The target is the bacterial small ribosomal subunit protein bS16.

Target sequence: MTVIRLTRMGRKKRPFYRIAVTDSRKRRDGGWIELIGYYNPMTKELQVDNERVDYWVGVGAQLSDRVKKITGR

Starting antibody Fv, with heavy (HC) and light (LC) chains each numbered sequentially: VH: QVQLLQSGAELVRPGASVTLSCKASGYTETNYVSHWVKQTPVRGLDWIGAFEAEIDFRASNQKVKGRAILTADKSSSTAYMELRSLTSEDSAVYYCTRHPPGSLEYVWGTGTTVTVSS VL: DVLMTQTPLSLPVSLGGQASISCRSSQSLVDSNGNNYLEWYLQKPGQSPKLLIYKASNRASGVPDRFSGSGSGTDFTLKISRVETEDLGVYYCFQTFTDEATFGGGTKLEIK

The two are predicted to dock like this:
Amino acid sequence: MTVIRLTRMGRKKRPFYRIAVTDSRKRRDGGWIELIGYYNPMTKELQVDNERVDYWVGVGAQLSDRVKKITGR
Amino acid sequence: QVQLLQSGAELVRPGASVTLSCKASGYTETNYVSHWVKQTPVRGLDWIGAFEAEIDFRASNQKVKGRAILTADKSSSTAYMELRSLTSEDSAVYYCTRHPPGSLEYVWGTGTTVTVSS
Amino acid sequence: DVLMTQTPLSLPVSLGGQASISCRSSQSLVDSNGNNYLEWYLQKPGQSPKLLIYKASNRASGVPDRFSGSGSGTDFTLKISRVETEDLGVYYCFQTFTDEATFGGGTKLEIK
Repeated sequence: MTVIRLTRMGRKKRPFYRIAVTDSRKRRDGGWIELIGYYNPMTKELQVDNERVDYWVGVGAQLSDRVKKITGR
Repeated sequence: QVQLLQSGAELVRPGASVTLSCKASGYTETNYVSHWVKQTPVRGLDWIGAFEAEIDFRASNQKVKGRAILTADKSSSTAYMELRSLTSEDSAVYYCTRHPPGSLEYVWGTGTTVTVSS
Repeated sequence: DVLMTQTPLSLPVSLGGQASISCRSSQSLVDSNGNNYLEWYLQKPGQSPKLLIYKASNRASGVPDRFSGSGSGTDFTLKISRVETEDLGVYYCFQTFTDEATFGGGTKLEIK
């Protein structure tokens, strides 16, 4: 099942999350299909490529609850 | 009208812990980033930490590392800060503030005065 | 830690006059996209702080245009034209570039 979800960057002092298309059955660190955005809770930067979200949702991908809530979808 | 209502004044002894609460009124967003800010007359505003429950994000300043525990109860729209091992240096007004993820829309609480005395 | 240094600590001003407040950071606050993660707050007596400026130069909603922010990297300035009584209070700069956000020491704007 294809899922759009957050994955955390490895940097401790600069919090940064990727918004990624993944297969829900794969390991997170090697299984993402496409990076479509990012989120930084300290700076409040939230970028989402809405065309890519629309494409993946249109072909059956599911948004994780976390992605729905931070993007307002 | 959205408000953050903070718990009432606390008078506590050195070495004790205190838990401060910060409840939203007026039906704000269910997901948000909470920040806690300390204020004293001498040092002014001092950022303590931040918490976003949905993604389990936490950050805190070095001065309170390990002593400040930030949590939230989403069902009651309440954020909490527990501050442990209090000293007189912790006497201050403590504010909470919050914003939805990615939003510049800040809401500030009313502040809670904590007095640590022997 | 990012040290935020504000000057002056106290700024007497005449009503209708101009005020200029400086904030310097110990490291750059600009990201690769050119965004400066520097905010300005005003705390009026007896009130909670309120956001005036975000990303160094953008006015928050409802903030009058007599407030303007400028600067980039490590040096930032808040200017207030035509100072009014409701502008009196303590001004703080604040950085969110790192996961240990920091305030400046504050600048008290007061009547001459």

All structures and outcomes here were predicted, not measured, and real binding may differ.

## Design 1

We began with HC alanine 53 to proline and HC tyrosine 106 to tryptophan. The alanine had no steady contact, while the tyrosine hydrogen-bonded to target Lys44.

Predicted affinity increased, and this became the template for further changes. The proline made no steady contact either, but the tryptophan and HC His99 settled against target Thr43. That packing may have outweighed the lost bond, or proline may have stiffened its loop.

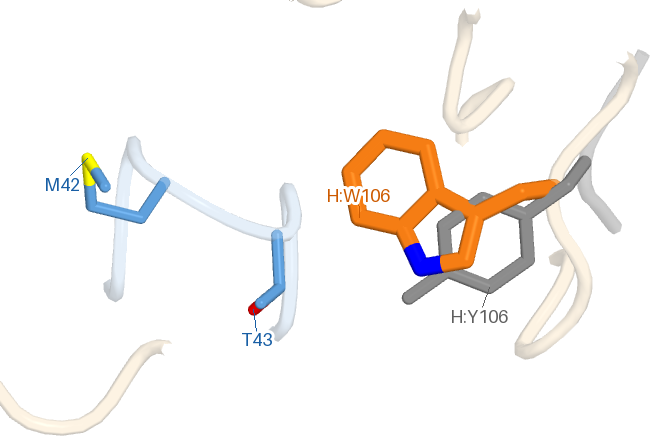
HC tyrosine 106 (gray, overlaid on the new pose) to tryptophan (orange), with target Met42 and Thr43 (blue). The close-ups each come from a single predicted structure, whose polar contacts are dashed; the description keeps to bonds found in a majority of the models.

## Design 2

Next came HC valine 33 to serine and HC glutamate 52 to aspartate. The valine touched target Met42, Thr43 and Lys44; the glutamate touched target Pro41 and salt-bridged to Lys44.

The pair came out behind in the prediction. Aspartate kept the bridge, and both newcomers added hydrogen bonds, but these apparently could not replace the valine's nonpolar packing.

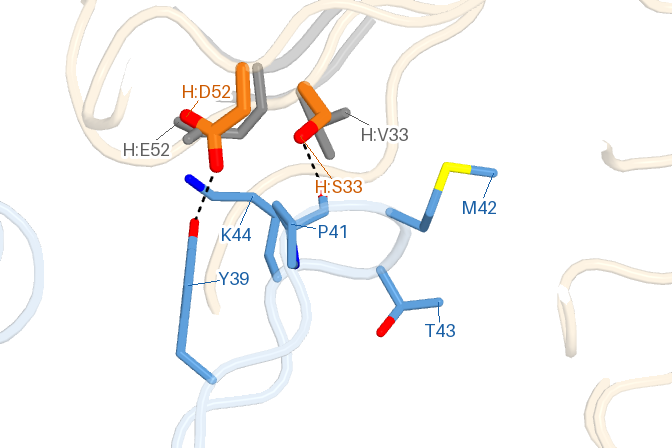
HC valine 33 to serine and glutamate 52 to aspartate, with target Tyr39, Pro41 and Lys44.

## Design 3

HC glutamate 52 to glutamine neutralized a partner of target Lys44, while LC threonine 98 to aspartate altered a contact with target Lys13.

The modelled interaction got weaker. Glutamine traded the salt bridge for a hydrogen bond to target Tyr39, aspartate only grazed the target, and HC Ile55 lost some packing. Either change could have been responsible.

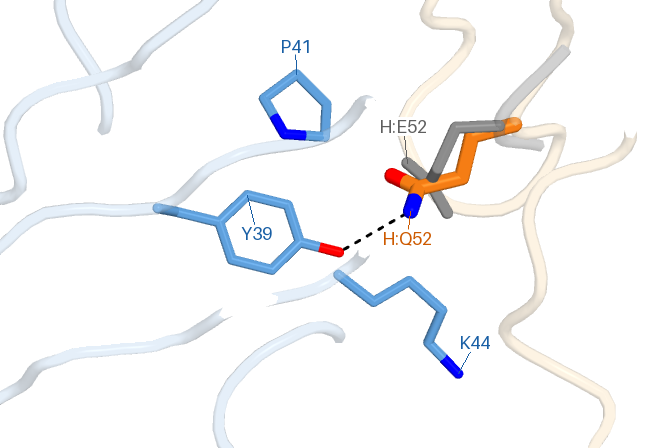
HC glutamate 52 to glutamine, with target Tyr39, Pro41 and Lys44.

## Design 4

Here we had HC histidine 99 to threonine and LC aspartate 99 to glutamate. The histidine hydrogen-bonded to the backbone of target Thr43; the aspartate skimmed target Lys12, Lys13 and Pro15.

Predicted affinity was essentially unchanged, so the template stayed. Threonine preserved the bond, and the longer glutamate salt-bridged to target Arg8 and bonded backbone to backbone with Lys13. Those additions brought no evident net benefit.

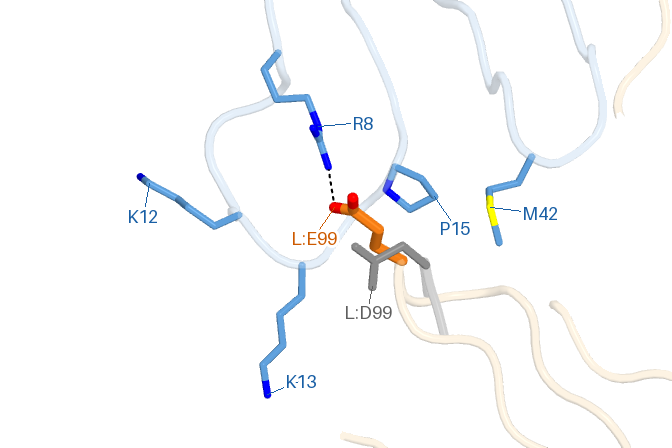
LC aspartate 99 to glutamate, with target Arg8 and Lys13.

## Design 5

HC glutamate 52 to glycine removed the side chain bridging to target Lys44. It came with LC phenylalanine 97 to tyrosine, at a ring resting on target Arg14.

The calculation strongly disfavored this design. Tyrosine held on to target Arg14, but glycine had no steady contact and the pose shifted. A gap or a looser loop may explain the loss.

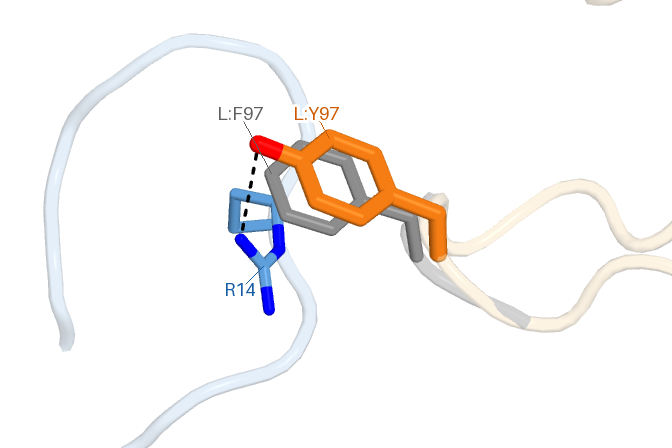
LC phenylalanine 97 to tyrosine, with target Arg14.

## Design 6

LC phenylalanine 97 to glutamate replaced that same ring, and LC aspartate 99 to tryptophan enlarged a residue at the fringe of target Lys13.

This version was predicted to bind more weakly. Glutamate salt-bridged to target Arg14 and tryptophan made broad contact, but HC Ile55 left target Pro41 and HC Phe57 left target Pro15. Local gains seemingly cost packing elsewhere.

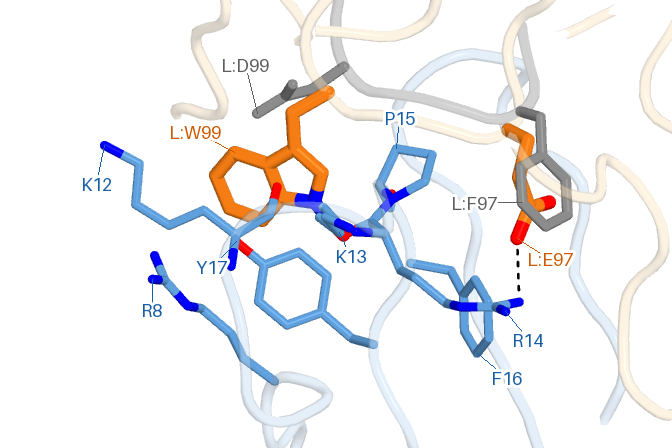
LC phenylalanine 97 to glutamate and aspartate 99 to tryptophan, with target Arg8, Lys13, Arg14 and Pro15.

## Design 7

HC phenylalanine 57 to proline accompanied LC aspartate 99 to glycine. The phenylalanine lay against target Pro15, Tyr17, Pro41 and Met42, whereas the aspartate's contacts were faint.

Predicted affinity decreased sharply, and no reliable pose emerged. Removing a ring from that hydrophobic patch plausibly hurt, though both changes could also have reshaped their loops.

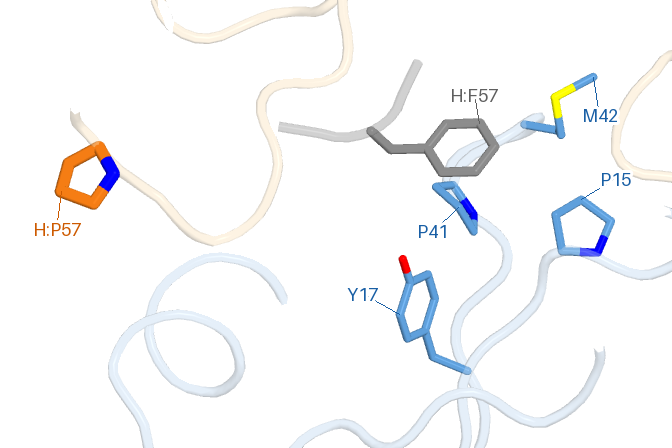
HC phenylalanine 57 to proline, overlaid on the earlier pose, with target Pro15, Tyr17, Pro41 and Met42.

## Design 8

Then came LC aspartate 31 to leucine and LC aspartate 99 to serine. The former aspartate merely brushed target Arg14, the latter target Lys12, Lys13 and Pro15.

The modelled interaction got stronger, and both changes entered the template. Leucine found target Met9 and Phe16, natural partners for a nonpolar side chain. Serine hydrogen-bonded to the backbone of target Lys13 through both its backbone and its hydroxyl. Either could have supplied the gain.

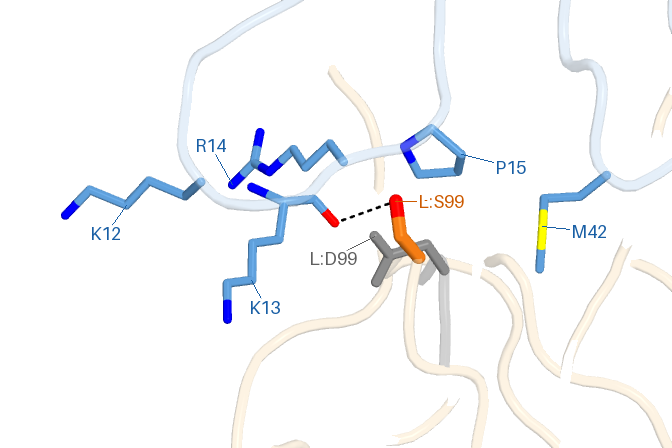
LC aspartate 99 to serine, with target Lys12, Lys13 and Pro15.

## Design 9

HC alanine 50 to tyrosine was paired with HC glutamate 54 to threonine. The alanine just reached target Met42, and the glutamate salt-bridged to target Lys44.

The design came out far behind in the prediction. Tyrosine covered target Pro41 and Met42, and threonine hydrogen-bonded to target Lys44, but that lysine lost its bridges to both HC 52 and HC 54. Crowding and lost charge pairing were plausible causes.

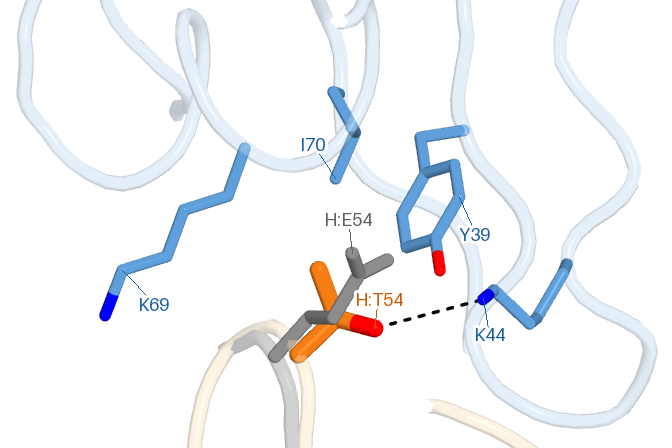
HC glutamate 54 to threonine, with target Lys44, Lys69 and Ile70.

## Design 10

HC glutamate 52 to aspartate returned, now with HC phenylalanine 57 to histidine. The glutamate bridged to target Lys44; the ring touched target Pro15, Pro41 and Met42.

Binding was predicted to be much weaker. The bridge survived, and histidine hydrogen-bonded to target Tyr17, but both it and LC Thr96 lacked packing against target Met42. A more polar ring probably suited this patch less well.

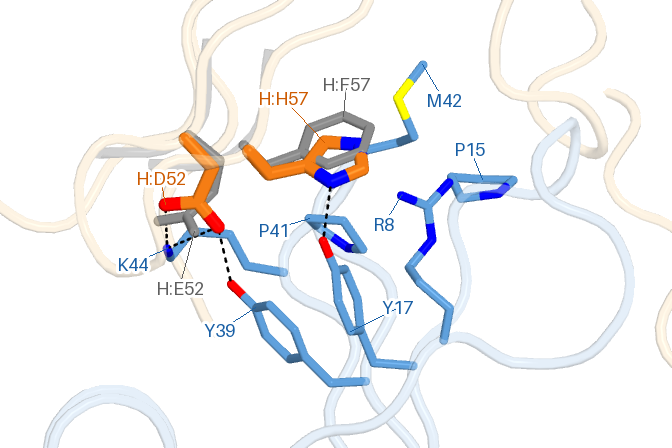
HC glutamate 52 to aspartate and phenylalanine 57 to histidine, with target Tyr17, Met42 and Lys44.

## Design 11

LC asparagine 33 to arginine joined LC serine 99 to tyrosine. The asparagine grazed target Tyr38, and the serine held the backbone of target Lys13.

The calculation disfavored the combination. Arginine found no steady partner. Tyrosine spread over target Lys13, Arg14 and Pro15 and kept the backbone pairing, but serine's side-chain bond was gone, perhaps a poor trade.

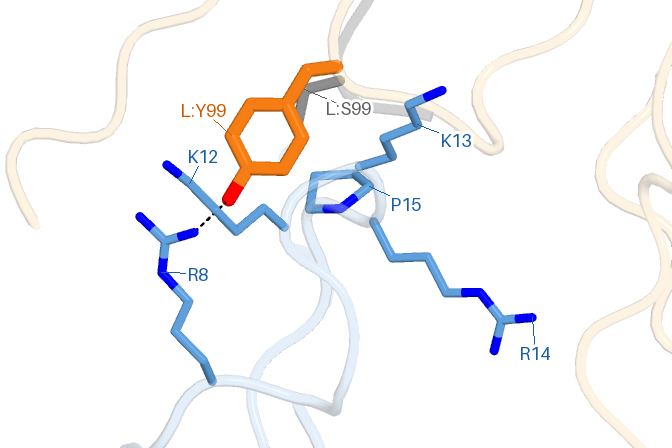
LC serine 99 to tyrosine, with target Lys13, Arg14 and Pro15.

## Design 12

The next changes were HC isoleucine 55 to phenylalanine and LC serine 99 to phenylalanine. Isoleucine nestled among target Leu6, Tyr17, Tyr39, Pro41 and Arg66, while serine bonded to target Lys13.

The modelled interaction got much weaker. The HC ring touched only target Arg66 and Ile70, suggesting that it fitted the isoleucine's niche poorly. The LC ring added packing but had no hydroxyl to bond with.

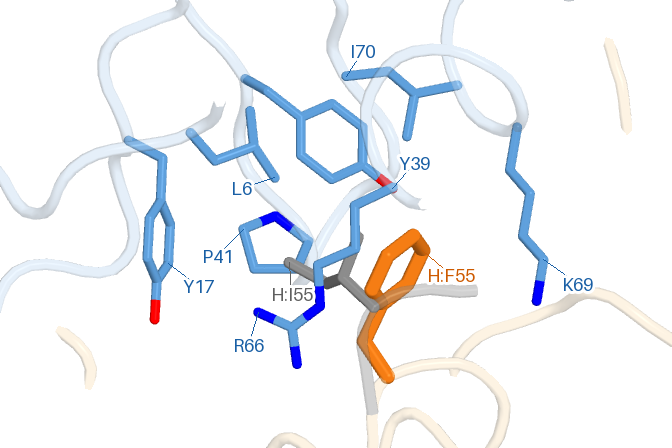
HC isoleucine 55 to phenylalanine, with target Tyr17, Tyr39, Arg66 and Ile70.

## Design 13

HC isoleucine 55 to glutamine put an amide in that niche. LC tyrosine 37 to lysine replaced a residue that touched target Phe16 and hydrogen-bonded to target Glu45.

Predicted affinity fell steeply. With no dependable pose to inspect, we could only suspect the loss of nonpolar surface at both sites.

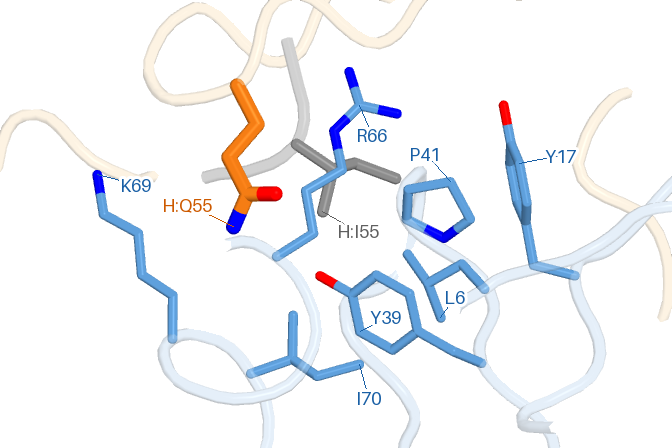
HC isoleucine 55 to glutamine, with target Leu6, Tyr17, Tyr39 and Arg66.

## Design 14

HC valine 33 to isoleucine came with LC glutamate 100 to glutamine. The valine lay along target Met42, Thr43 and Lys44; the glutamate had no steady contact.

This pair was heavily disfavored by the calculation. Isoleucine missed target Thr43, glutamine stayed unengaged, and HC Glu54 lost its bridge to target Lys44. Even slight extra bulk may have disturbed the neighbors.

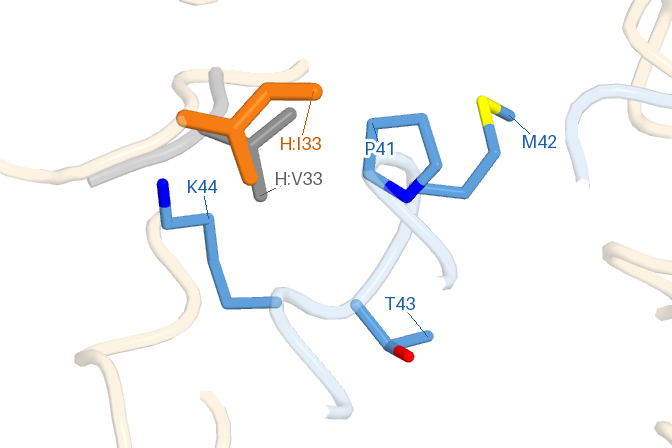
HC valine 33 to isoleucine, with target Met42, Thr43 and Lys44.

## Design 15

HC valine 33 to serine revisited that stretch, alongside LC leucine 31 to proline, where leucine touched target Met9 and Phe16.

The prediction put this design well behind the template, by a large margin. Serine bonded to the backbone of target Pro41 but gave up Met42 and Thr43, and proline scarcely reached target Phe16. Lost hydrophobic contact was the likely cost.

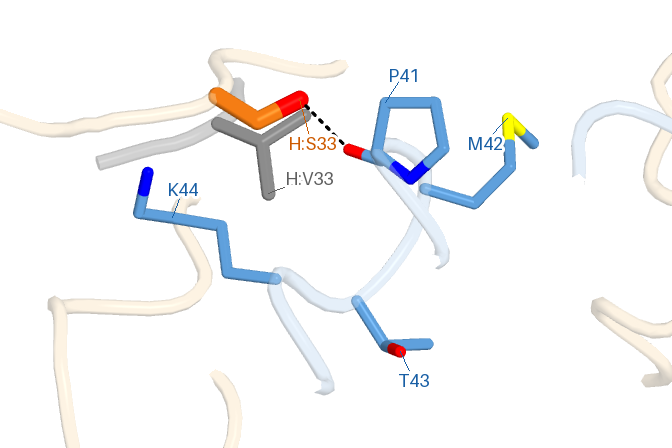
HC valine 33 to serine, with target Pro41 through Lys44.

## Design 16

HC glutamate 52 to leucine was combined with HC leucine 104 to tyrosine. The glutamate touched target Pro41 and bridged to Lys44; the old leucine had no steady partner.

The design was predicted to bind more tightly and became the template. In a shifted pose, HC Leu52 met target Tyr39, while HC Tyr104 lay against target Lys44 and bonded to the backbone of Thr43. HC Val33 left that stretch, and HC Asn31 and HC Ile55 gained target Lys69 and Ile70, respectively. Together, these contacts apparently outweighed the salt bridge.

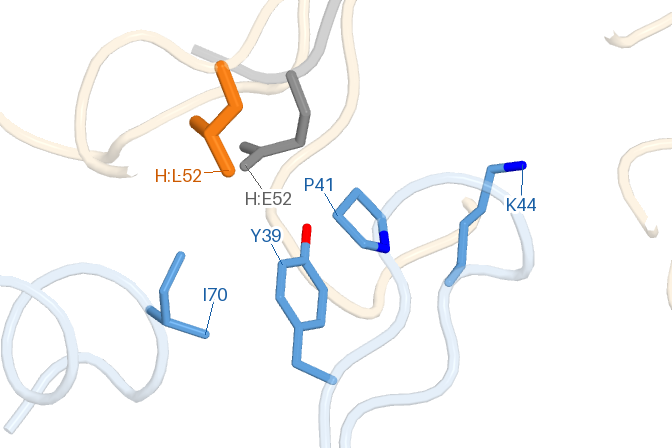
HC glutamate 52 to leucine, with target Tyr39, Pro41 and Lys44.

## Design 17

HC tyrosine 104 to asparagine shortened the residue holding target Thr43 and Lys44. LC tyrosine 37 to phenylalanine removed a hydroxyl bonded to target Glu45.

Predicted affinity decreased. The pose moved again, leaving asparagine without steady contact and phenylalanine against target Phe16. The tyrosines' reach and hydroxyls may have anchored the template's arrangement.

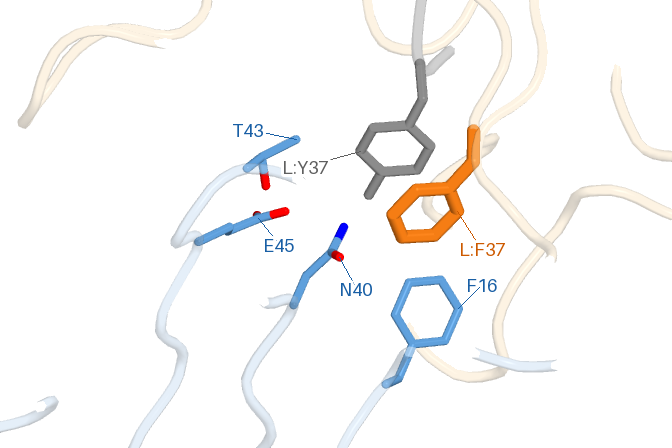
LC tyrosine 37 to phenylalanine, with target Phe16, Thr43 and Glu45.

## Design 18

HC valine 33 to leucine accompanied HC aspartate 56 to isoleucine. The valine now only grazed target Tyr39, and the aspartate brushed target Arg8, Tyr17 and Arg66.

The result was predicted to bind far more weakly. Leucine reached target Met42, Thr43 and Lys44, while isoleucine made no steady contact. The pose shifted, costing HC Asn31 and HC Ile55 their packing against target Lys69 and Ile70, which may explain the decline.

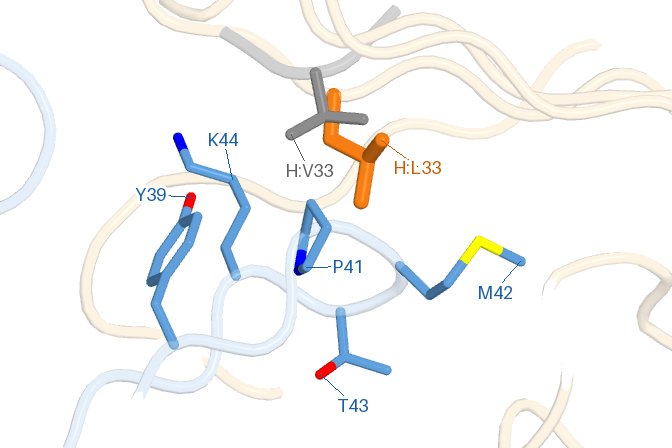
HC valine 33 to leucine, with target Tyr39, Met42, Thr43 and Lys44.

## What the predictions favored

Design 16 was the best overall, predicted to bind far more tightly than the start. It carried HC Leu52, Pro53, Tyr104 and Trp106, with LC Leu31 and Ser99.

Final sequence: VH: QVQLLQSGAELVRPGASVTLSCKASGYTETNYVSHWVKQTPVRGLDWIGAFLPEIDFRASNQKVKGRAILTADKSSSTAYMELRSLTSEDSAVYYCTRHPPGSYEWVWGTGTTVTVSS VL: DVLMTQTPLSLPVSLGGQASISCRSSQSLVLSNGNNYLEWYLQKPGQSPKLLIYKASNRASGVPDRFSGSGSGTDFTLKISRVETEDLGVYYCFQTFTSEATFGGGTKLEIK

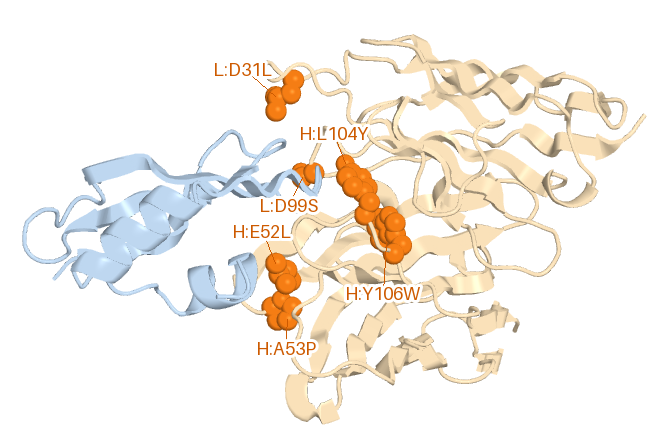
The final complex, with the target pale blue, the binder pale orange and the changed side chains as orange spheres.

Because changes came in pairs, lessons about single positions remained inferences. The predictions favored nonpolar side chains at HC Leu52, Ile55 and Phe57, covering target Tyr17, Tyr39, Pro41, Met42 and Ile70. Beside that patch sat complementary charges, LC Glu39 against target Lys44 and LC Lys55 against target Glu45, though neither was varied. Tyrosines at HC 104 and LC 37 combined packing with hydrogen bonds to target Thr43 and Glu45, and a small hydroxyl-bearing residue at LC 99 suited the backbone of target Lys13.

The calculation disfavored designs that replaced HC Val33, Ile55 or Phe57, put aspartate, glutamine or glycine at HC 52, or placed an aromatic ring at LC 99. Above all, it tended to favor preserving well-fitted packing over adding polar contacts at its expense.